# An antibody Fv against a Streptomyces acyl carrier protein

The binder covered a largely helical face of an acyl carrier protein from Streptomyces, together with the adjoining loops. This surface mixed exposed hydrophobic side chains with many acidic ones. All structures and binding outcomes described here came from computation, not experiment.

Target sequence: MDRVQITETVRECVTELIGTTAFSDDDLLADHGLDSLAGVELTLNLEDRFDITFGDDELSFEHFSKVDTIVGLIEAKLGRTVPG

Starting heavy and light variable domains: VH: QVQLVQSGAEVKKPGSSVKVSCKASGGSLGSRPISWVRQAPGQGLEWMGWIIIKLGVPNYAQKFQGRVIITADESSNTAYMELNSLKSEDTAVYYCAKSPDRSSSGGGGPSRRNLPIWGQGTMVTVSS VL: DIVLTQTPLSLPVSLGDQASISCRSSQSLGSFSRSNYLHWYLQKPGQSPKLLIYKFSKRFSGVPDRFSGSGSGTDFTLKISRVEAEDLGVYFCSQVERGLITTFGAGTKLELK

A model of the two together, with the target as the first chain:
């Protein structure tokens, strides 16, 4: 998957939870209504959509505050995951 | 891997409360939900709610809202479910269940919102 | 709330039979923009439930290949190609919806004739 495809999928998952597409990839998602429960649900939805697992050390505000940081984390995980 | 060990069976009178514990061993309770599910004798599975220990905020099934309190103690790696105002209909086996936590180097797998890890169950009998 | 309806509630079989268990949801599951996937659990007599199939059709670790899940939208099926004695018990379908709310079907008891 390329970065454009990853970004589109992440934006879909966010939109499902906050009900709007009116945010940029560099916006703080908390400013657009992503609360703690929705944030947890987002991480789980992304794991399902990308077939990846986030570790405890990756589940942080730093990594999940913006679409861009989420995409970067997913790119890194997809590049490090060895298909079985 | 992670094992969930629950507290022992309880016999309670109507109107009282019960608090069931669920201790994780061989791993952390971590940042994944721990769910509570009950099963009345001869009946199906009924989800009661969940908690994420690191967040400390539970979410409850609407049926149990106001009667159930789900808590966790990160230092003892233990989750708790307390059910108040017990009725005979609350006689059931109570299970805790979760997905395993993983490090950042973990790959894909079944850790997504499904429940591969179950405690042994705690029988709670409510009788007058 | 999403309701999962299982049929049949009781399925008598002989060892070696093929078995087929249905789960129907009140709403479509697992669309492109939704993350509510269907899972299957087996509860053997006197045991806790065990995960068999996750995300519609993926076998959990250690689950024999005689188990297969299929379906989409609102209609889902678990098949057992050749029933063995260790397969007897109650099968539950399950899904997790928004808010991480879990629901279960009422169960299908696979039992000997």
């Amino acid at each position: 998957m390329d970065r454009v495809q990853i970004t589109e999928t992440v934006r879909e998952c966010v939109t499902e939870l906050i009900g709007t597409t009116a945010f940029s990839d560099d916006d703080l998602l908390a400013d657009h209504g992503l609360d703690s429960l929705a944030g947890v649900e987002l991480t789980l939805n992304l794991e399902d959509r990308f077939d990846i697992t986030f570790g405890d050390d990756e589940l942080s505000f730093e990594h999940f505050s913006k679409v861009d940081t989420i995409v970067g984390l997913i790119e890194a995980k997809l590049g490090r995951t060895v298909p079985g | 891997q992670v094992q969930l060990v629950q507290s022992g069976a309880e016999v309670k009178k109507p109107g009282s409360s019960v608090k069931v514990s669920c201790k994780a061993s061989g791993g952390s309770l971590g940042s994944r939900p721990i769910s509570w599910v009950r099963q009345a004798p001869g009946q199906g599975l009924e989800w009661m709610g969940w908690i994420i220990i690191k967040l400390g905020v539970p979410n409850y099934a609407q049926k149990f809202q106001g009667r159930v309190i789900i808590t966790a103690d990160e230092s003892s790696n233990t989750a708790y479910m307390e059910l108040n105002s017990l009725k005979s209909e609350d006689t059931a086996v109570y299970y805790c269940a979760k997905s395993p936590d993983r490090s950042s180097s973990g790959g894909g797998g079944p850790s997504r919102r499904n429940l591969p890890i179950w405690g042994q169950g705690t029988m709670v009998t409510v009788s007058s | 709330d999403i309701v999962l309806t299982q049929t049949p509630l009781s399925l008598p079989v002989s060892l070696g039979d093929q078995a087929s268990i249905s789960c129907r949801s009140s709403q479509s599951l697992g669309s492109f923009s939704r993350s509510n996937y269907l899972h299957w659990y087996l509860q053997k007599p006197g045991q806790s439930p065990k995960l068999l199939i996750y995300k519609f059709s993926k076998r959990f670790s250690g689950v024999p290949d005689r188990f297969s899940g299929s379906g989409s939208g609102t209609d889902f099926t678990l098949k057992i190609s050749r029933v063995e004695a260790e397969d007897l018990g109650v099968y539950f379908c399950s899904q997790v919806e928004r808010g991480l709310i879990t629901t279960f079907g009422a169960g299908t008891k696979l039992e000997l004739k």

Residues were numbered sequentially along each chain, not by an antibody convention. Those labelled heavy or light belong to the binder. Each design was made from, and compared with, the template, meaning the best design up to that point.

## The flanks of the site

The first design had threonine in place of light Ser33, a CDR-L1 residue that grazed target Glu16 and Arg49. The edit rendered the binder neither more nor less potent in the prediction, and was not kept. Threonine lay against target Glu16 and hydrogen-bonded to it, but an exposed bond of this kind may gain little over one to water.

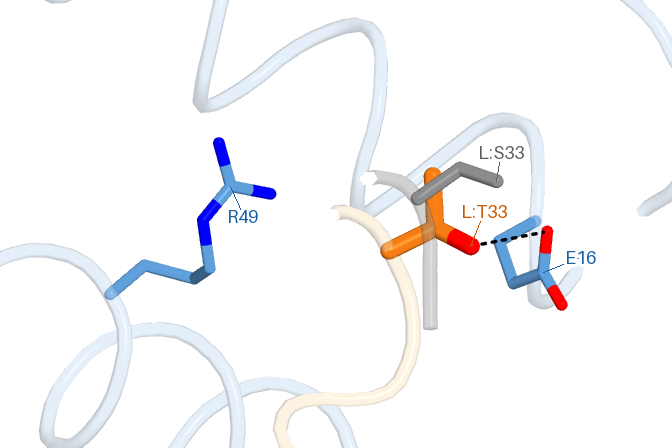
Threonine in place of light Ser33 near target Glu16 and Arg49, with the old side chain gray, the new one orange and target residues blue. Each close-up shows one of several predicted models, with close polar atoms joined by dashes; the text goes by what most predictions agree on, which may be fewer bonds.

The next design combined phenylalanine in place of heavy Leu55, tyrosine in place of heavy Ser104 and arginine in place of light Lys58. The leucine had brushed target Val40, the serine had no steady partner, and the lysine had formed a salt bridge with target Asp51. With these edits, predicted binding became neither tighter nor weaker, and the template stood. Phenylalanine rested on target Val40, while neither tyrosine nor arginine found a lasting contact. Better packing may have offset the lost salt bridge, or neither may have mattered much.

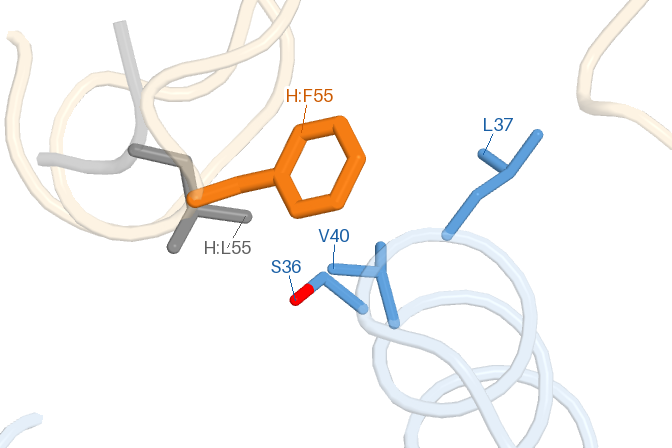
Phenylalanine in place of heavy Leu55, with target Ser36, Leu37 and Val40.

## The helix bearing target Leu37 and Glu41

Tyrosine was introduced in place of light Gly99, a CDR-L3 residue whose backbone hydrogen-bonded to target Glu41. For predicted binding, the edit was beneficial, and this design became the template. The backbone bond persisted, and the ring lay against target Leu37 and Glu41, probably covering nonpolar surface that glycine had left open. Elsewhere, heavy Arg112 gained a salt bridge with target Glu47, while light Phe32 and Lys55 lost contacts.

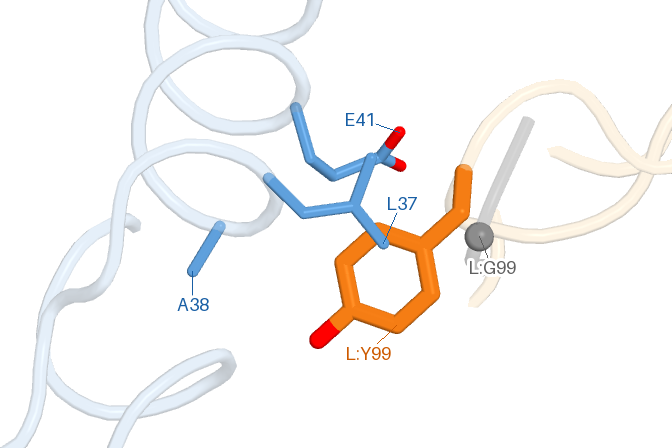
Tyrosine in place of light Gly99, with target Leu37, Ala38 and Glu41.

Another design carried tyrosine in place of heavy Gly107, serine in place of heavy Arg113 and tyrosine in place of light Arg98. The glycine had only skimmed target Asp51. Heavy Arg113 had formed salt bridges with target Glu41 and Asp48, leaned on Leu44 and hydrogen-bonded to Asn45, while light Arg98 had met target Glu41 and the backbone of Glu16. The model suggested that the edits left affinity far lower than before, and they were dropped. No reliable pose emerged. Removing two positive charges from opposite an acidic surface was a plausible cause, although no edit was tested alone.

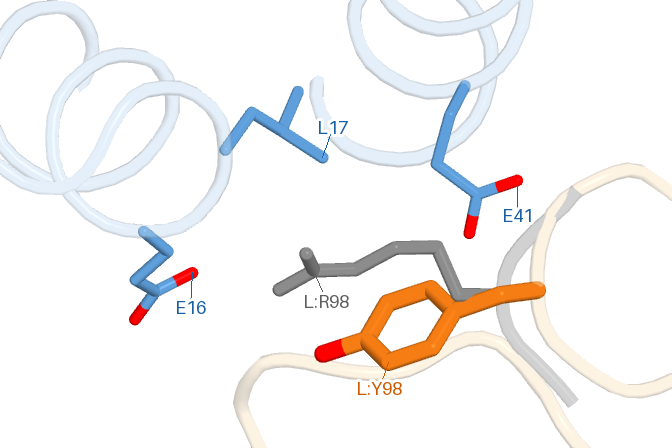
Tyrosine in place of light Arg98, with target Glu16, Leu17 and Glu41.

Serine was tried in place of heavy Asn59, which rested against target Leu37 from CDR-H2. This rendered the binder about as potent as before in the model, and asparagine stayed. The shorter serine scarcely reached the leucine, suggesting that this contact contributed little.

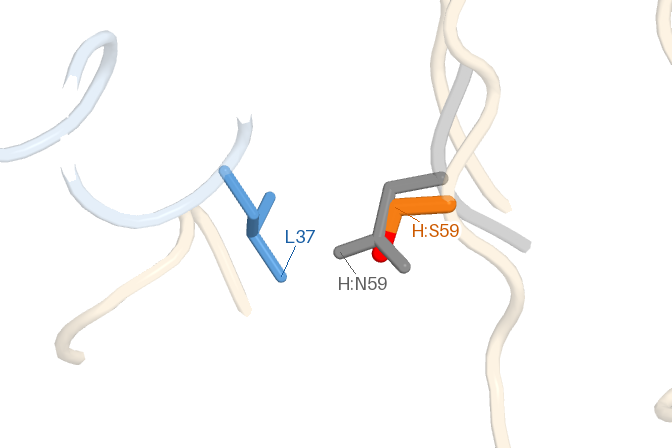
Serine in place of heavy Asn59, with target Leu37.

Serine was then put in place of light Tyr99, whose ring covered target Leu37 and Glu41. Once it was introduced, the binder was predicted to be far weaker, and tyrosine was retained. The complex could not be modelled with confidence. This single edit supported the importance of the ring, although lost packing did not fully explain it, since glycine had allowed a pose.

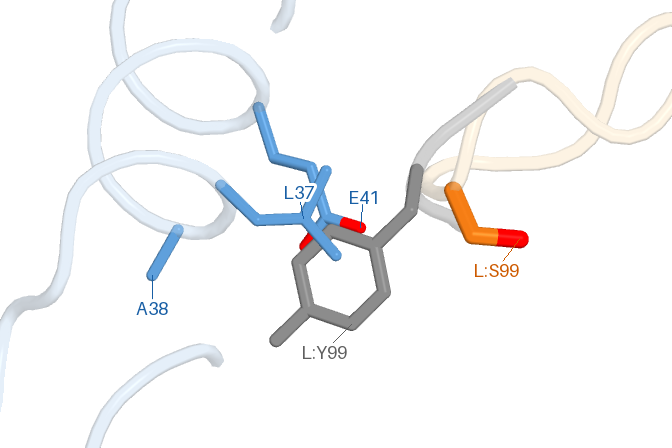
Serine in place of light Tyr99, with target Leu37, Ala38 and Glu41.

## Target Val40, Glu47 and the light-chain rim

One design had leucine in place of heavy Ile52, which sat against target Val40. The edit was beneficial for modelled binding and was carried into the template. Leucine kept that contact, while nearby heavy Leu55 gained one with target Ser60 and heavy Val57 with target Val40. Moving the side-chain branch away from the backbone may have let CDR-H2 settle more closely, even though heavy Glu74 now approached the like-charged target Asp56.

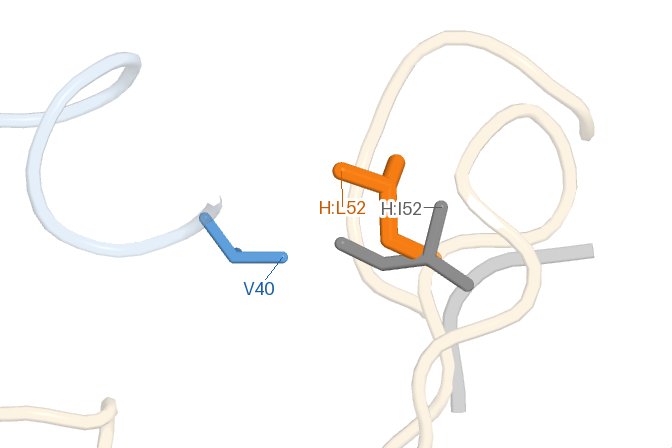
Leucine in place of heavy Ile52, with target Val40.

Histidine was introduced in place of heavy Arg112, the CDR-H3 residue that lay along target Glu47 and formed a salt bridge with it. The model suggested lower affinity than before, so arginine stayed. Histidine touched target Leu44 instead, and heavy Ser31 lost its backbone hydrogen bond to target Asp56. Being shorter and mostly uncharged, histidine was probably a poor partner for the acidic patch.

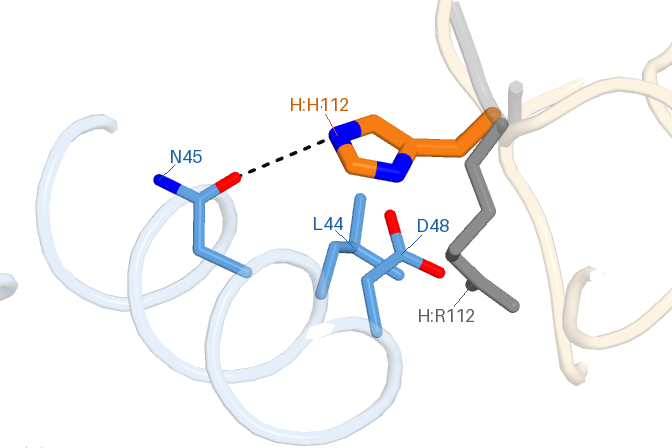
Histidine in place of heavy Arg112, with target Leu44, Asn45 and Asp48, and the old binder laid onto the new pose.

Tyrosine was placed at light Ser31, which had no persistent contact with the target. This left the binder neither more nor less potent by prediction, and the template was unchanged. The ring also found no partner, consistent with a position outside the interface. Light Arg98 lost its bond to the backbone of target Glu16 at no evident cost.

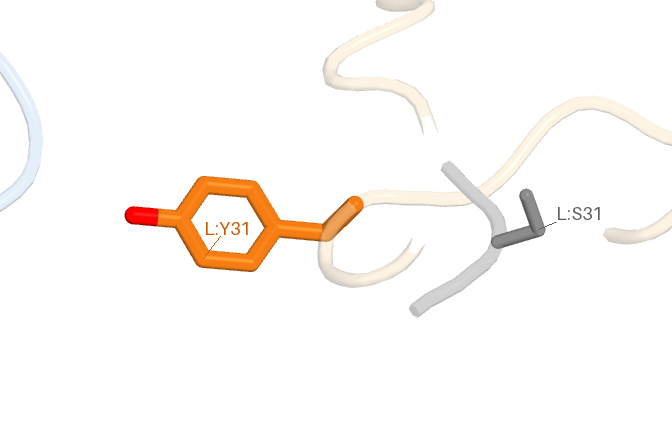
Tyrosine in place of light Ser31, with the old binder laid onto the new pose and no target residue close enough to draw.

## The stretch from target Asp56 to Phe61 and its surroundings

Three heavy-chain edits came together: glutamine in place of Lys54, tryptophan in place of Val57 and tryptophan in place of Ser105. The lysine had lain against target Asp56 and Leu59, and the valine among target Ser36, Leu37, Val40 and Phe61; the serine had no regular contact. With these edits, the binder became far weaker in the prediction, and none was kept. No dependable pose was found. Tryptophan may have overfilled the valine's niche, and glutamine removed a positive charge beside an aspartate, but the effects could not be separated.

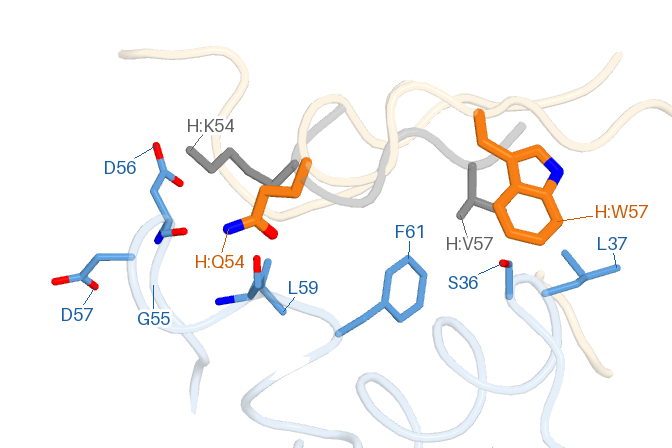
Tryptophan in place of heavy Val57 and glutamine in place of heavy Lys54, laid onto the template's pose near target Leu37, Asp56, Leu59 and Phe61.

A further design had glycine in place of heavy Ser28, glutamate in place of heavy Leu55 and arginine in place of light Leu100. The serine had hydrogen-bonded to target Asp56, heavy Leu55 had covered target Leu59, Ser60 and Phe61, and light Leu100 had touched target Leu44. For predicted binding, the set was strongly detrimental and was discarded. The binder's placement became uncertain. Both leucines had faced hydrophobic residues, where a charge would be costly to bury, so either or both of those edits could have been responsible.

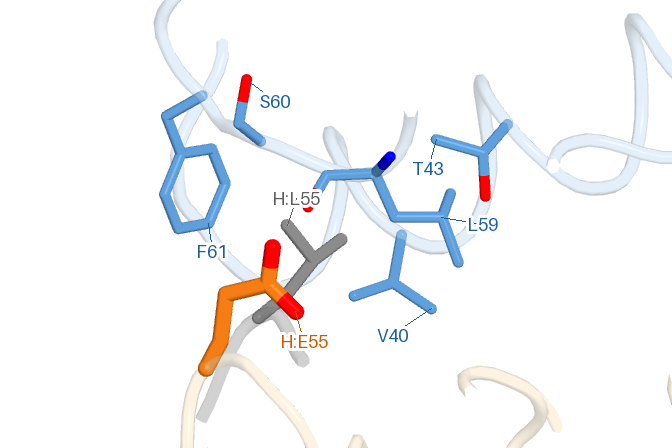
Glutamate in place of heavy Leu55, laid onto the template's pose near target Val40, Leu59, Ser60 and Phe61.

Serine in place of heavy Gly30 was combined with tyrosine in place of heavy Gly107 and histidine in place of light Tyr99. The glycines had grazed target Asp56 and Asp51, respectively, and light Tyr99 had covered target Leu37, Ala38 and Glu41. The model put affinity far lower than before, and the template stood. Serine hydrogen-bonded to target Asp56, and the new tyrosine made only glancing contacts. Histidine kept target Leu37 and the backbone bond to Glu41 but no longer lay against Ala38 or Glu41, and neighboring light Arg98 lost its hold on target Glu16 and Leu17. The smaller ring was a likely contributor, given the earlier results at this position, though the other edits could not be excluded.

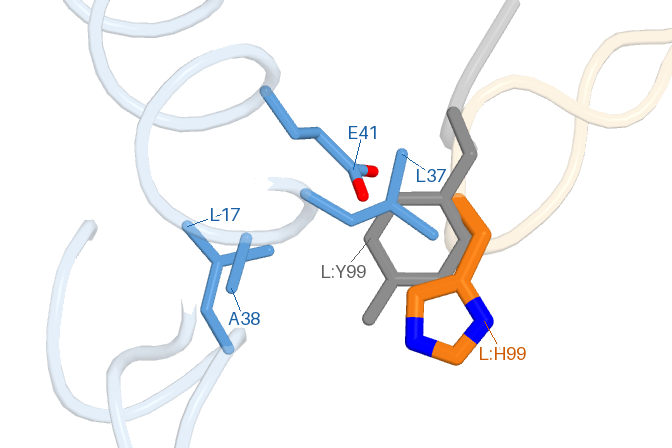
Histidine in place of light Tyr99, with target Leu17, Leu37, Ala38 and Glu41.

Another heavy-chain design had threonine in place of both Ser28 and Ser31, and isoleucine in place of Pro58. Both serines had hydrogen-bonded to target Asp56, and the proline had brushed target Leu37. These edits rendered the binder far more potent in the prediction, and all three entered the template. Heavy Thr31 nestled against target Asp56 and Leu59, whereas heavy Thr28 and Ile58 made only faint contacts. The hydrogen bonds to target Asp56 disappeared, as did its close approach to heavy Glu74. Added nonpolar contact and reduced repulsion may have helped, but the contacts did not readily explain so large a gain, and no edit could be credited alone.

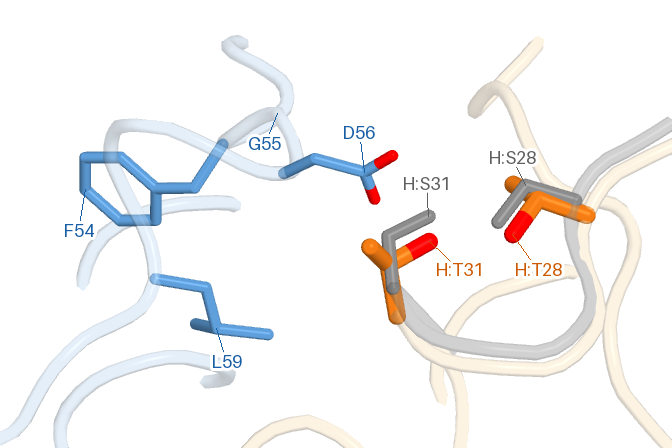
Threonine in place of heavy Ser31 and Ser28, with target Phe54, Gly55, Asp56 and Leu59.

Valine was tried in place of heavy Ile34, a CDR-H1 residue with no steady target contact. The resulting binder was predicted to be neither tighter nor weaker, and isoleucine stayed. Valine likewise made no lasting contact, so trimming one carbon was apparently tolerated, although heavy Arg112 lost a bond to the backbone of target Glu47.

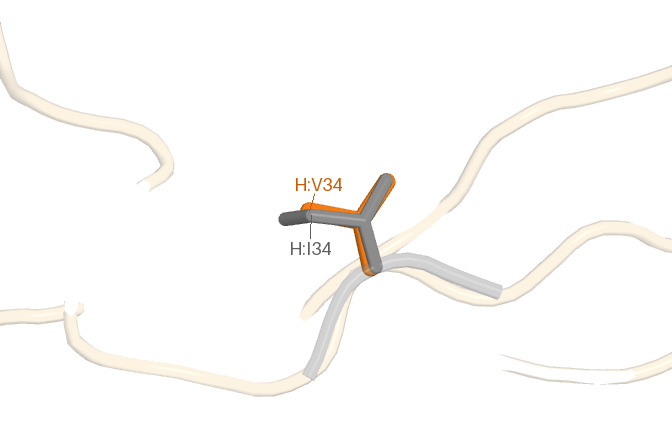
Valine in place of heavy Ile34, with no target residue near enough to draw.

Arginine in place of heavy Leu52 was combined with glutamate in place of both heavy Gly107 and light Ser33. The leucine had rested on target Val40 and Leu59, the glycine had skimmed target Asp48, and the serine target Glu16. For modelled binding, the combination was detrimental and was not adopted. Arginine kept both contacts and hydrogen-bonded to target Thr43, while neither glutamate gained a firm partner. A charge in a hydrophobic site, or added acids near an acidic target, could have accounted for the loss.

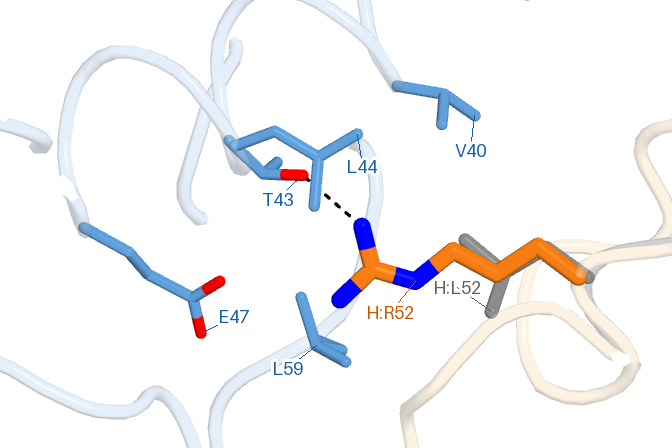
Arginine in place of heavy Leu52, with target Val40, Thr43 and Leu59.

## The whole interface

The best design carried light Tyr99 and heavy Thr28, Thr31, Leu52 and Ile58. It was predicted to bind far better than the starting Fv, with a confidently modelled interface.

Final sequences: VH: QVQLVQSGAEVKKPGSSVKVSCKASGGTLGTRPISWVRQAPGQGLEWMGWILIKLGVINYAQKFQGRVIITADESSNTAYMELNSLKSEDTAVYYCAKSPDRSSSGGGGPSRRNLPIWGQGTMVTVSS VL: DIVLTQTPLSLPVSLGDQASISCRSSQSLGSFSRSNYLHWYLQKPGQSPKLLIYKFSKRFSGVPDRFSGSGSGTDFTLKISRVEAEDLGVYFCSQVERYLITTFGAGTKLELK

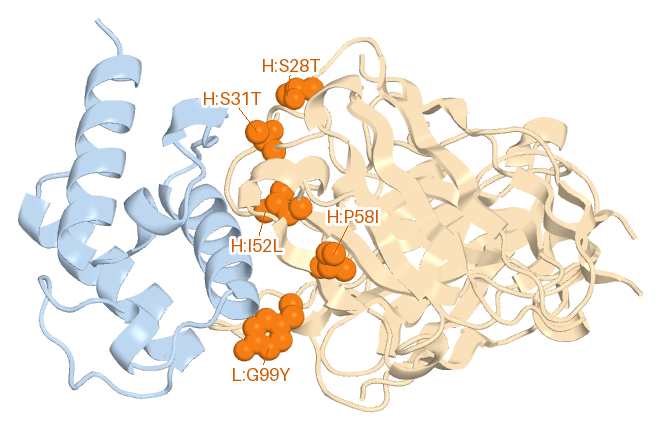
The final complex, with the target pale blue, the binder pale orange and side chains that differ from the start shown as orange spheres.

The predictions favored nonpolar cover for the target's hydrophobic residues. The clearest preferences were tyrosine at light 99, over target Leu37, Ala38 and Glu41, and leucine at heavy 52, against target Val40 and Leu59. Heavy Trp50, Leu55 and Val57 and light Leu100 extended this cover across target Leu37 to Phe61. Heavy Thr31 met target Asp56 and Leu59, and was favored as a set with heavy Thr28 and Ile58.

Around this core, the predictions favored long, positive side chains. Heavy Arg32, Arg112 and Arg113 formed salt bridges with target Glu41, Glu47, Asp48 and Asp51 between them, with light Arg98 beside target Glu41 and heavy Lys54 beside target Asp56. Only heavy Arg112 among these was tested alone.

The edits to avoid were a small side chain at light 99 and histidine at heavy 112. On the weaker evidence of combined edits, the predictions also disfavored removing the other positive charges, putting charges on hydrophobic contacts, adding acids and crowding heavy 57. Extra hydrogen bonds at the rim and aromatic rings out of the target's reach brought no predicted gain.